The target is a TnsA endonuclease C-terminal domain-containing protein from Bacillales.

Target sequence: MTEKQLPRQLAKNIEWVRETLLEGAEGKLDKESLSVVMLRFLLENDELPIREVLKQFDKTEELQKGTGLFLFRYLIAKKELIIDMTKKIDLSSKVSDLLI

Starting antibody Fv, numbered sequentially along each chain: VH: QVHLQQSGAELMKPGASVKISCKATGYEKKFSLQEWVKQRPGHGLEWLGEIFEGSTVRHYNEKFKGKATFTTDTSSNTAYMQLSSLTSEDSAVYYCSRKEFRDRLEYWGQGTSVTVSS VL: DIVMTQATPSIPVTPGESVSISCRSNKSVKKFFFIYNFYWFLQRPGQSPRLLIFRGTNRYSGVPDRFSGSGSGTAFTLRISRVEAADVGIYFCLQNYGTYTTFGAGTKLELK

The predicted pose of the binder on its target:
Amino acid sequence: MTEKQLPRQLAKNIEWVRETLLEGAEGKLDKESLSVVMLRFLLENDELPIREVLKQFDKTEELQKGTGLFLFRYLIAKKELIIDMTKKIDLSSKVSDLLI
Amino acid sequence: QVHLQQSGAELMKPGASVKISCKATGYEKKFSLQEWVKQRPGHGLEWLGEIFEGSTVRHYNEKFKGKATFTTDTSSNTAYMQLSSLTSEDSAVYYCSRKEFRDRLEYWGQGTSVTVSS
Amino acid sequence: DIVMTQATPSIPVTPGESVSISCRSNKSVKKFFFIYNFYWFLQRPGQSPRLLIFRGTNRYSGVPDRFSGSGSGTAFTLRISRVEAADVGIYFCLQNYGTYTTFGAGTKLELK
């Protein structure tokens, strides 16, 4: 199936998250343990902007800038965080606004 | 009114398996956390793990991985925990609990006593 | 794992007294948006655990204002003023900041 056979937004979102599944993505990061912590943080703060939750996660866990964003994409790619992939994933939105 | 009703007490033989149920009524939230907790007399409380509703992921305490298995039946709004290869150390009261993050609400089942005879 | 320690297993009290129950962790229960993922529970004999304090300091619905939580990082305290007979039971602290949720071993509050 080519990208032209998918809705444009769906294809963009799939591409954006898929790379986090690649072997070696984010090197030695403990993705499995940290993604569970990230999921809990997202759900416990579901009325805050996603961007703010991701930034606070990196700060609190003393991780490299962008780690929280990687884990967010990873959760979506694994279907552990279920969202409408046909719509733009807007990080200024609340977590509760994206979940289906 | 949310209520968590657990299955009744179980008397089991070593080596067997047991499956405990936890039925939720009046619960309609999609994004909740369901947990299992073990309590042995004099040993306090131990967290066995959690299920995030709407997710296929079961997050187990490493100590109980292989011992406990979580499943759900969404049509009946019932959670299950199976304990395998029972020993006397598995004799305990087991609680299910649920948290609704949005309203900061927490509910506990009444507990299920499992007794493993020697 | 974050280990929660309640060093005092039992505290005898007379009704009307005030009491503090302590809980320490071996690792910092880090603050997220000025909120601790830290909780206090009461278990009366023969009953399920009952949530008293969530997020470090917030009283759960129906919990009297004579219960208060405080502390930060590695040290947390539950204060109960004007203890009543109904307050007897075992008090547990809990954290769910880390990968695994962990409980303290409990502190039994009992009448003298």

All structures and effects described here come from a structural model and are plausible predictions, unverified by experiment.

The first mutant, heavy-chain Phe52Leu, is predicted to bind more weakly than the starting design. In CDR-H2, the phenylalanine lies against the target's Leu39, Arg40 and Leu43. Leucine keeps Leu39 and reaches Glu80 but gives up the other two, so it probably covers this largely hydrophobic patch less well. The start remains the working design.

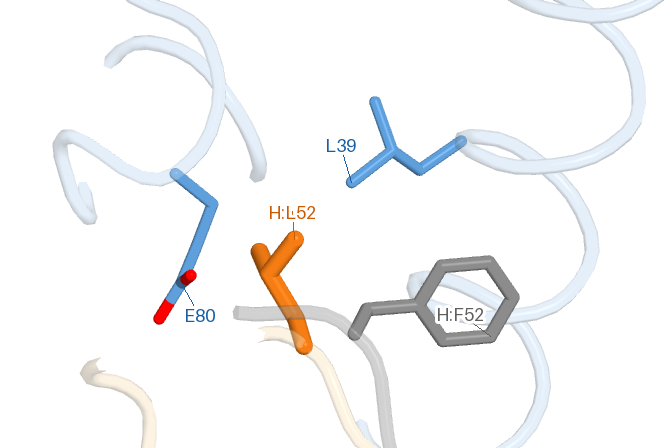
Heavy-chain Phe52Leu near target Leu39 and Glu80, with the old binder overlaid on the new pose, the old side chain gray, the new one orange and target residues blue. Each close-up shows one of several predicted models, with close polar atoms joined by dashes; only those that persist from model to model count as bonds in the text.

Heavy-chain Phe52Leu + Ser55Tyr also ranks worse. Tyr55 rests on the target's Leu39 and Glu80, where serine only grazed Glu80, and Leu52 touches Leu39 and Leu43. However, the pose shifts, separating heavy-chain Phe31 from target Leu99 and light-chain Lys30 from target Thr60. The added ring does not rescue the leucine.

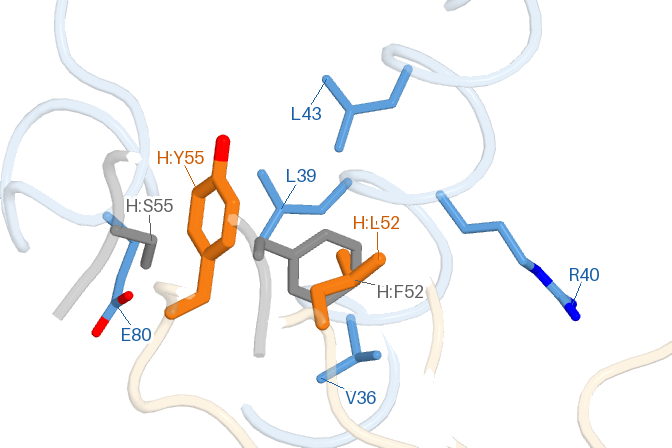
Heavy-chain Phe52Leu + Ser55Tyr with target Val36, Leu39, Arg40, Leu43 and Glu80.

Heavy-chain Glu50Tyr + light-chain Lys30Val comes out about level in the prediction. Position 50 trades a salt bridge with target Arg40 for packing against Arg40 and Val36, while Val30 loses the lysine's hydrogen bond to the target's Thr60 backbone. New packing in a shifted pose may offset the lost polar contacts. Like other ties, this mutant is not carried forward.

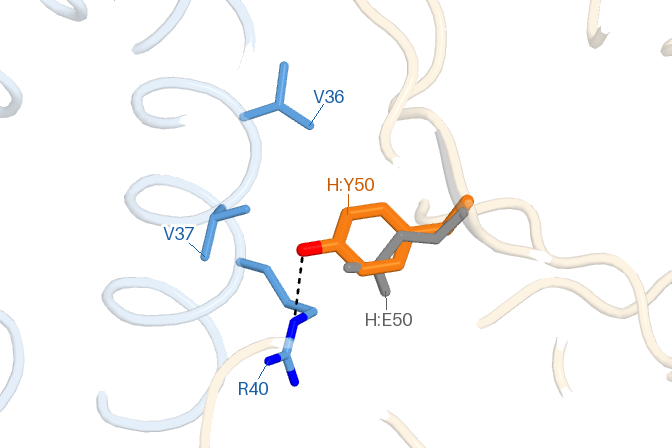
Heavy-chain Glu50Tyr near target Val36, Val37 and Arg40, with the old binder overlaid.

With heavy-chain Phe52Tyr, the ranking hardly moves. Tyrosine no longer leans on target Arg40 but still covers Leu39 and Leu43. The ring seems to do the useful work, and its hydroxyl finds no steady partner.

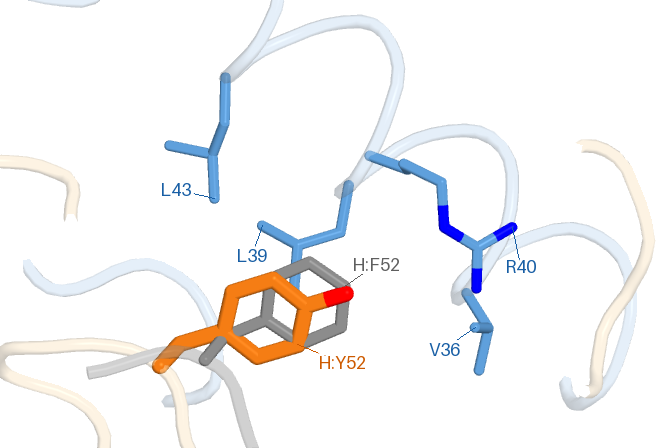
Heavy-chain Phe52Tyr with target Val36, Leu39, Arg40 and Leu43.

Heavy-chain Phe31Leu + Phe52Thr ranks about the same as the working design. The small Thr52 retains only target Leu39, but Leu31 in CDR-H1 adds Leu43 to its existing contact with Leu99. One loop may be covering what the other vacates, so a ring at 52 is not indispensable in every setting.

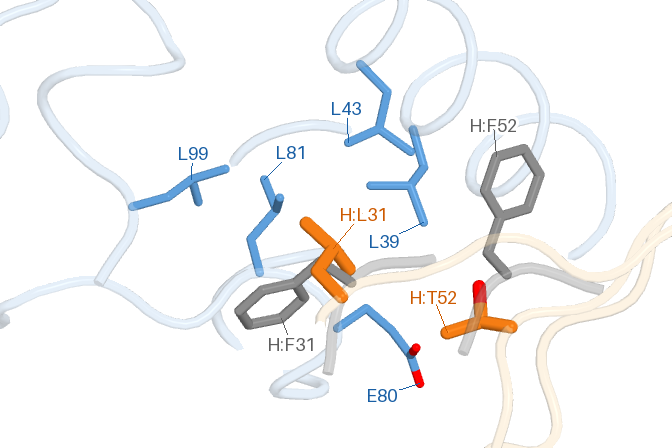
Heavy-chain Phe31Leu + Phe52Thr near target Leu39, Leu43, Glu80, Leu81 and Leu99, with the old binder overlaid.

Light-chain Phe32Trp + Thr99Glu comes out behind in the prediction. Despite its size, Trp32 in CDR-L1 keeps only the target's Phe41 and Gln56, losing Asn45 and Val53. Glu99 in CDR-L3 preserves the backbone hydrogen bond to target Arg40 but brings negative charge to an already acidic surface. Poor fit or repulsion could each be responsible.

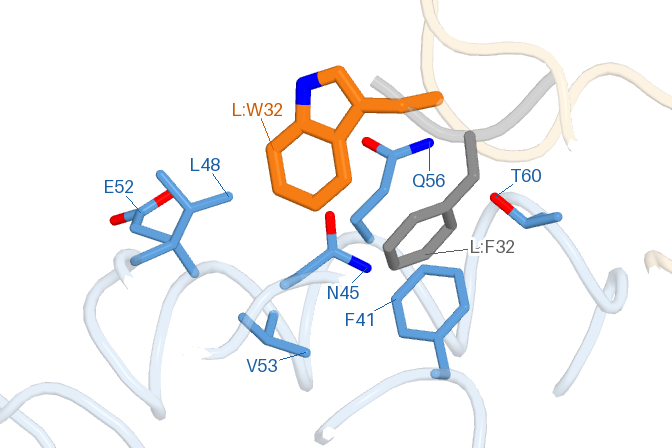
Light-chain Phe32Trp with target Phe41, Asn45, Leu48, Glu52, Val53, Gln56 and Thr60.

Heavy-chain Arg104His + light-chain Asn37His leaves predicted binding essentially unchanged. His104 in CDR-H3 loses the arginine's hydrogen bond to the backbone of target Glu44. His37 packs against the target's Phe41 and Glu44, which asparagine only brushed, and hydrogen-bonds to Glu44 as light-chain Asn96 lets go. Glu44 appears simply to change partners.

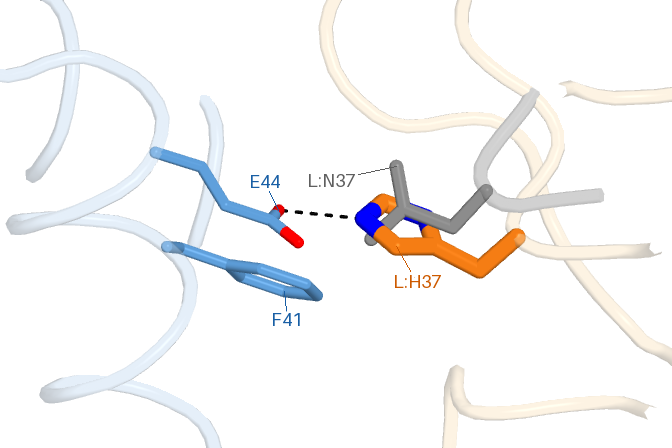
Light-chain Asn37His with target Phe41 and Glu44.

Heavy-chain Phe101Tyr + light-chain Tyr97Asp ranks neither better nor worse. Tyr101 sits on the target's Leu43 and Glu44 just as phenylalanine did, while Asp97 abandons Phe41 and a hydrogen bond to Glu61. New salt bridges may compensate, joining heavy-chain Glu35 to target Arg40 and light-chain Lys30 to target Glu61.

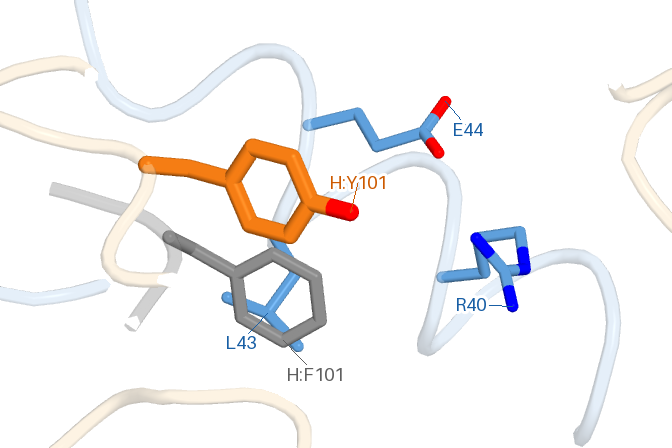
Heavy-chain Phe101Tyr with target Arg40, Leu43 and Glu44.

Heavy-chain Arg102Tyr comes out ahead in the prediction and becomes the working design. Its own contacts do not explain why: this CDR-H3 arginine only skimmed target Asp46, and tyrosine has no lasting partner. The effect may be indirect, since the pose shifts. Heavy-chain Phe31 gains target Leu39, and heavy-chain Glu50 and Phe52 gain Val36, although light-chain Asn96 and Tyr97 lose contacts.

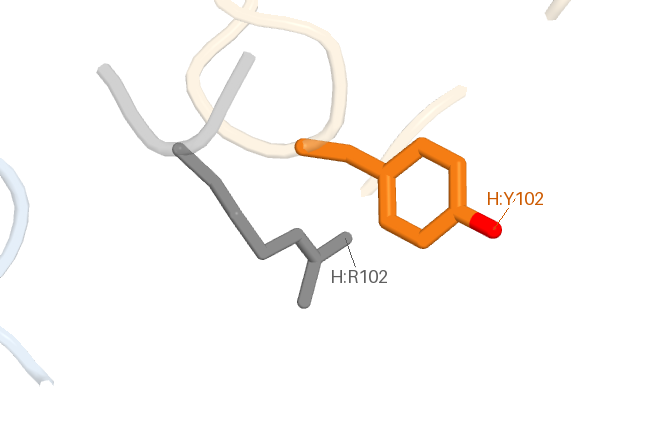
Heavy-chain Arg102Tyr with the old binder overlaid and no target residue close enough to draw.

Heavy-chain Phe31Tyr + light-chain Lys31Asn is predicted to bind more tightly than that design. Tyr31 stays on the target's Leu43 and Leu99, exchanges Leu39 for Leu81, and hydrogen-bonds to the Ile82 backbone. Tyrosine suits a hydrophobic patch with exposed backbone at its edge. Light-chain Asn31 bonds to target Asn45, replacing a backbone hydrogen bond to Thr60, and heavy-chain Arg104 gains a salt bridge with target Glu44. Either edit may drive the gain, and both join the working design.

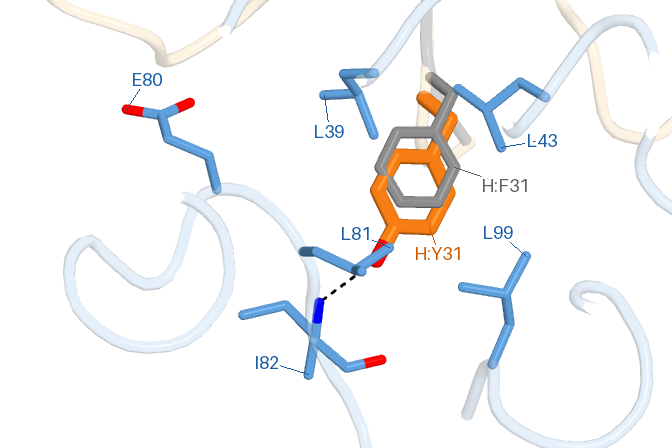
Heavy-chain Phe31Tyr with target Leu39, Leu43, Glu80, Leu81, Ile82 and Leu99.

Heavy-chain Ser55Pro + light-chain Tyr39Leu ranks far worse. In the working design, Ser55 hydrogen-bonds to target Glu80 and Tyr39 to target Glu44, and neither replacement can do so. Leaving these carboxylates without their hydroxyl partners is probably costly, and proline may also strain CDR-H2. How the loss divides between the edits is unknown.

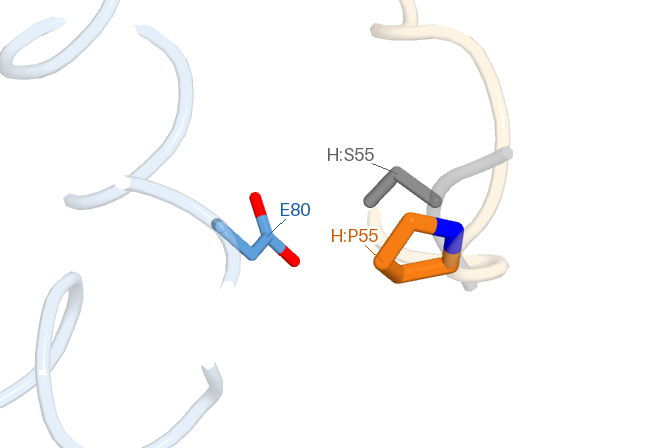
Heavy-chain Ser55Pro with target Glu80.

Heavy-chain Val57Asn + light-chain Phe32Leu ranks better, and both edits enter the working design. Valine packed on the target's Glu32 and Val36. Asparagine keeps Glu32 and hydrogen-bonds to Ser35, while nearby heavy-chain His59 gains a bond to target Ser33. An amide plausibly suits this polar stretch of helix. Leu32 sheds packing on the target's Gln56 and Lys59 but keeps its backbone bond to Gln56. The new bonds are a tempting explanation, though neither edit is tested alone.

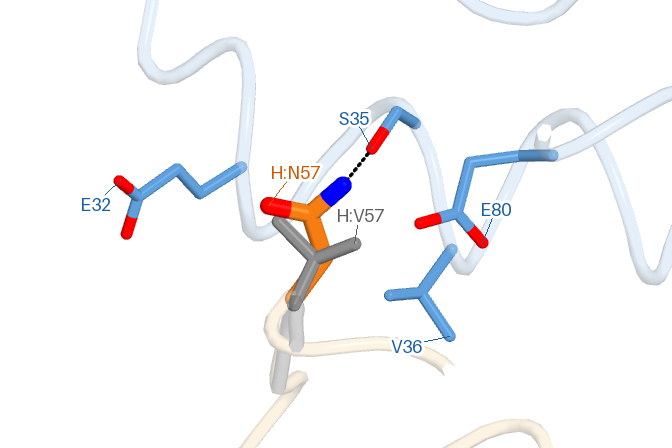
Heavy-chain Val57Asn with target Glu32, Ser35, Val36 and Glu80.

Light-chain Thr99Arg makes no clear difference to the ranking. Arginine keeps the backbone bonds to the target's Arg40 and Glu61, turns a side-chain hydrogen bond with Glu61 into a salt bridge, and adds packing on Leu34 and Glu61. The cost of ordering and desolvating a long, charged side chain may cancel these gains.

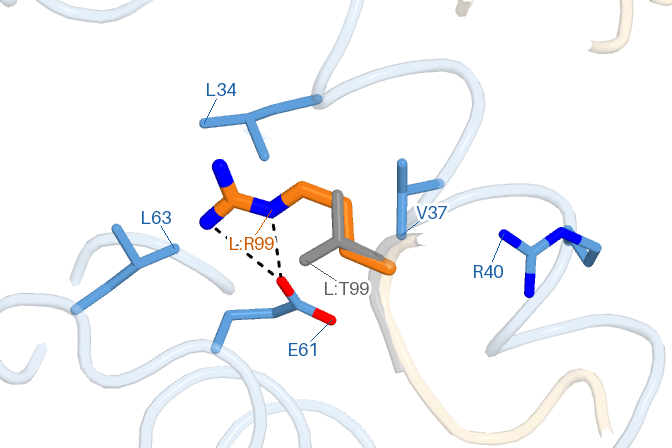
Light-chain Thr99Arg with target Leu34, Val37, Arg40, Glu61 and Leu63.

Heavy-chain Arg104Trp + light-chain Asn96Val ties with the working design in the prediction. Trp104 merely packs on target Glu44, giving up salt bridges with Glu44 and Asp46 and a bond to the Leu43 backbone. Val96 loses hydrogen bonds to the target's Arg40 and Glu44. Heavy-chain Arg58 gains backbone bonds to target Glu32 and Ser33, but the contacts do not fully explain why so much loss is tolerated.

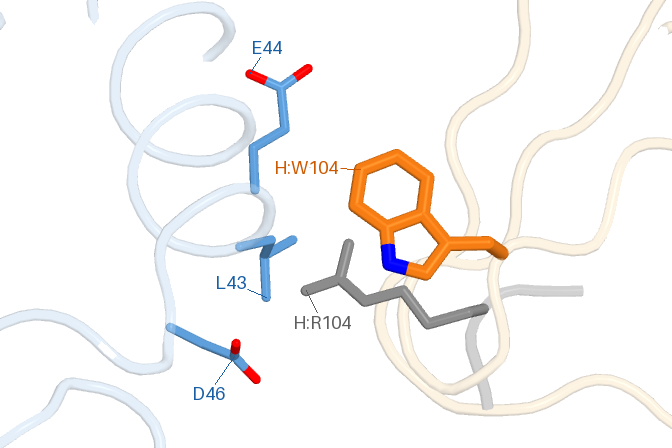
Heavy-chain Arg104Trp with target Leu43, Glu44 and Asp46.

Heavy-chain Phe52Leu + light-chain Thr99Arg is predicted to bind more weakly. Arg99 again forms its salt bridge with target Glu61, while position 52 retreats from the target's Val36, Arg40 and Leu43, keeping only Leu39. Because Thr99Arg alone is neutral, the leucine is the likely cause, as in the first mutant.

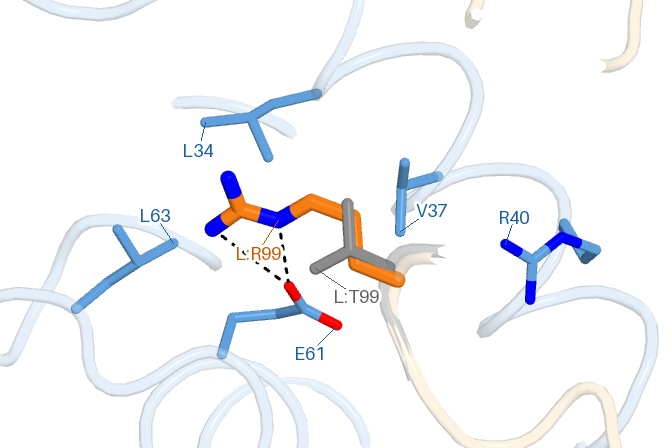
Light-chain Thr99Arg with target Leu34, Val37, Arg40, Glu61 and Leu63.

Heavy-chain Gly54Thr + light-chain Thr99Arg ranks on a par with the working design. Neither glycine nor threonine at this CDR-H2 position holds on to the target, and Arg99 repeats the contacts it makes alone. The extra side chain appears to be tolerated without helping.

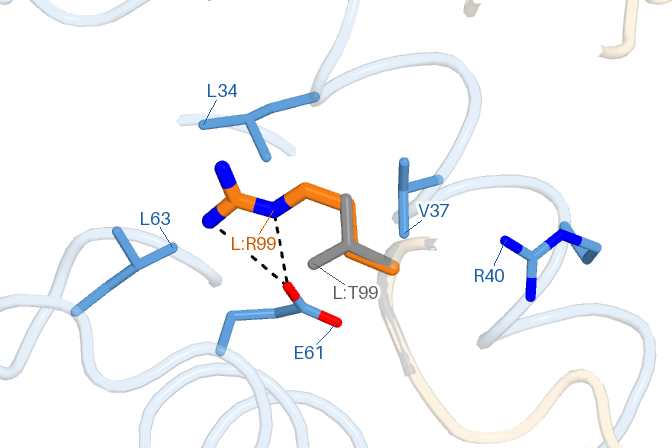
Light-chain Thr99Arg with target Leu34, Val37, Arg40, Glu61 and Leu63.

The best design overall carries heavy-chain Phe31Tyr + Val57Asn + Arg102Tyr and light-chain Lys31Asn + Phe32Leu. It ranks far better than the start, and its interface is predicted with confidence.

Final sequence: VH: QVHLQQSGAELMKPGASVKISCKATGYEKKYSLQEWVKQRPGHGLEWLGEIFEGSTNRHYNEKFKGKATFTTDTSSNTAYMQLSSLTSEDSAVYYCSRKEFYDRLEYWGQGTSVTVSS VL: DIVMTQATPSIPVTPGESVSISCRSNKSVKNLFFIYNFYWFLQRPGQSPRLLIFRGTNRYSGVPDRFSGSGSGTAFTLRISRVEAADVGIYFCLQNYGTYTTFGAGTKLELK

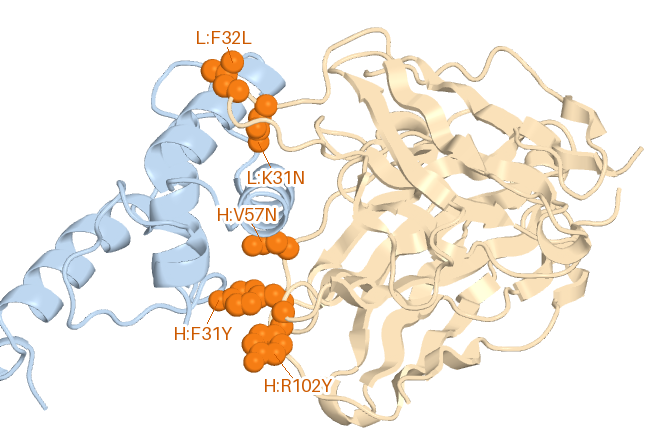
The final complex, with the target pale blue, the binder pale orange and side chains that differ from the start as orange spheres.

The predictions favor a binder that covers the hydrophobic face of the target helix running through Val36, Leu39, Arg40 and Leu43. Aromatic residues at heavy-chain 31, 52 and 101 do this well, with tyrosine at 31 also reaching the backbone of target Ile82. Tyrosine is preferred over arginine at heavy-chain 102, apparently for indirect reasons.

Around that patch, the favored design supplies polar partners. Target Arg40 meets heavy-chain Glu50 and the backbone of light-chain 96, 98 and 99. The target's acidic Glu44 and Asp46 draw on heavy-chain Arg104 and light-chain Arg55, with light-chain Tyr39 and Asn96 also bonding to Glu44. Small polar side chains at heavy-chain 55 and 57 and light-chain 31 match target Glu80, Ser35 and Asn45, respectively. Some of these contacts, including those of heavy-chain 50 and 104, can be traded in paired edits without a predicted penalty.

The predictions argue against leucine at heavy-chain 52, against pairing tryptophan at light-chain 32 with glutamate at 99, and most strongly against replacing heavy-chain Ser55 and light-chain Tyr39 together with nonpolar residues. Extra bulk or an extra salt bridge does not by itself improve predicted binding.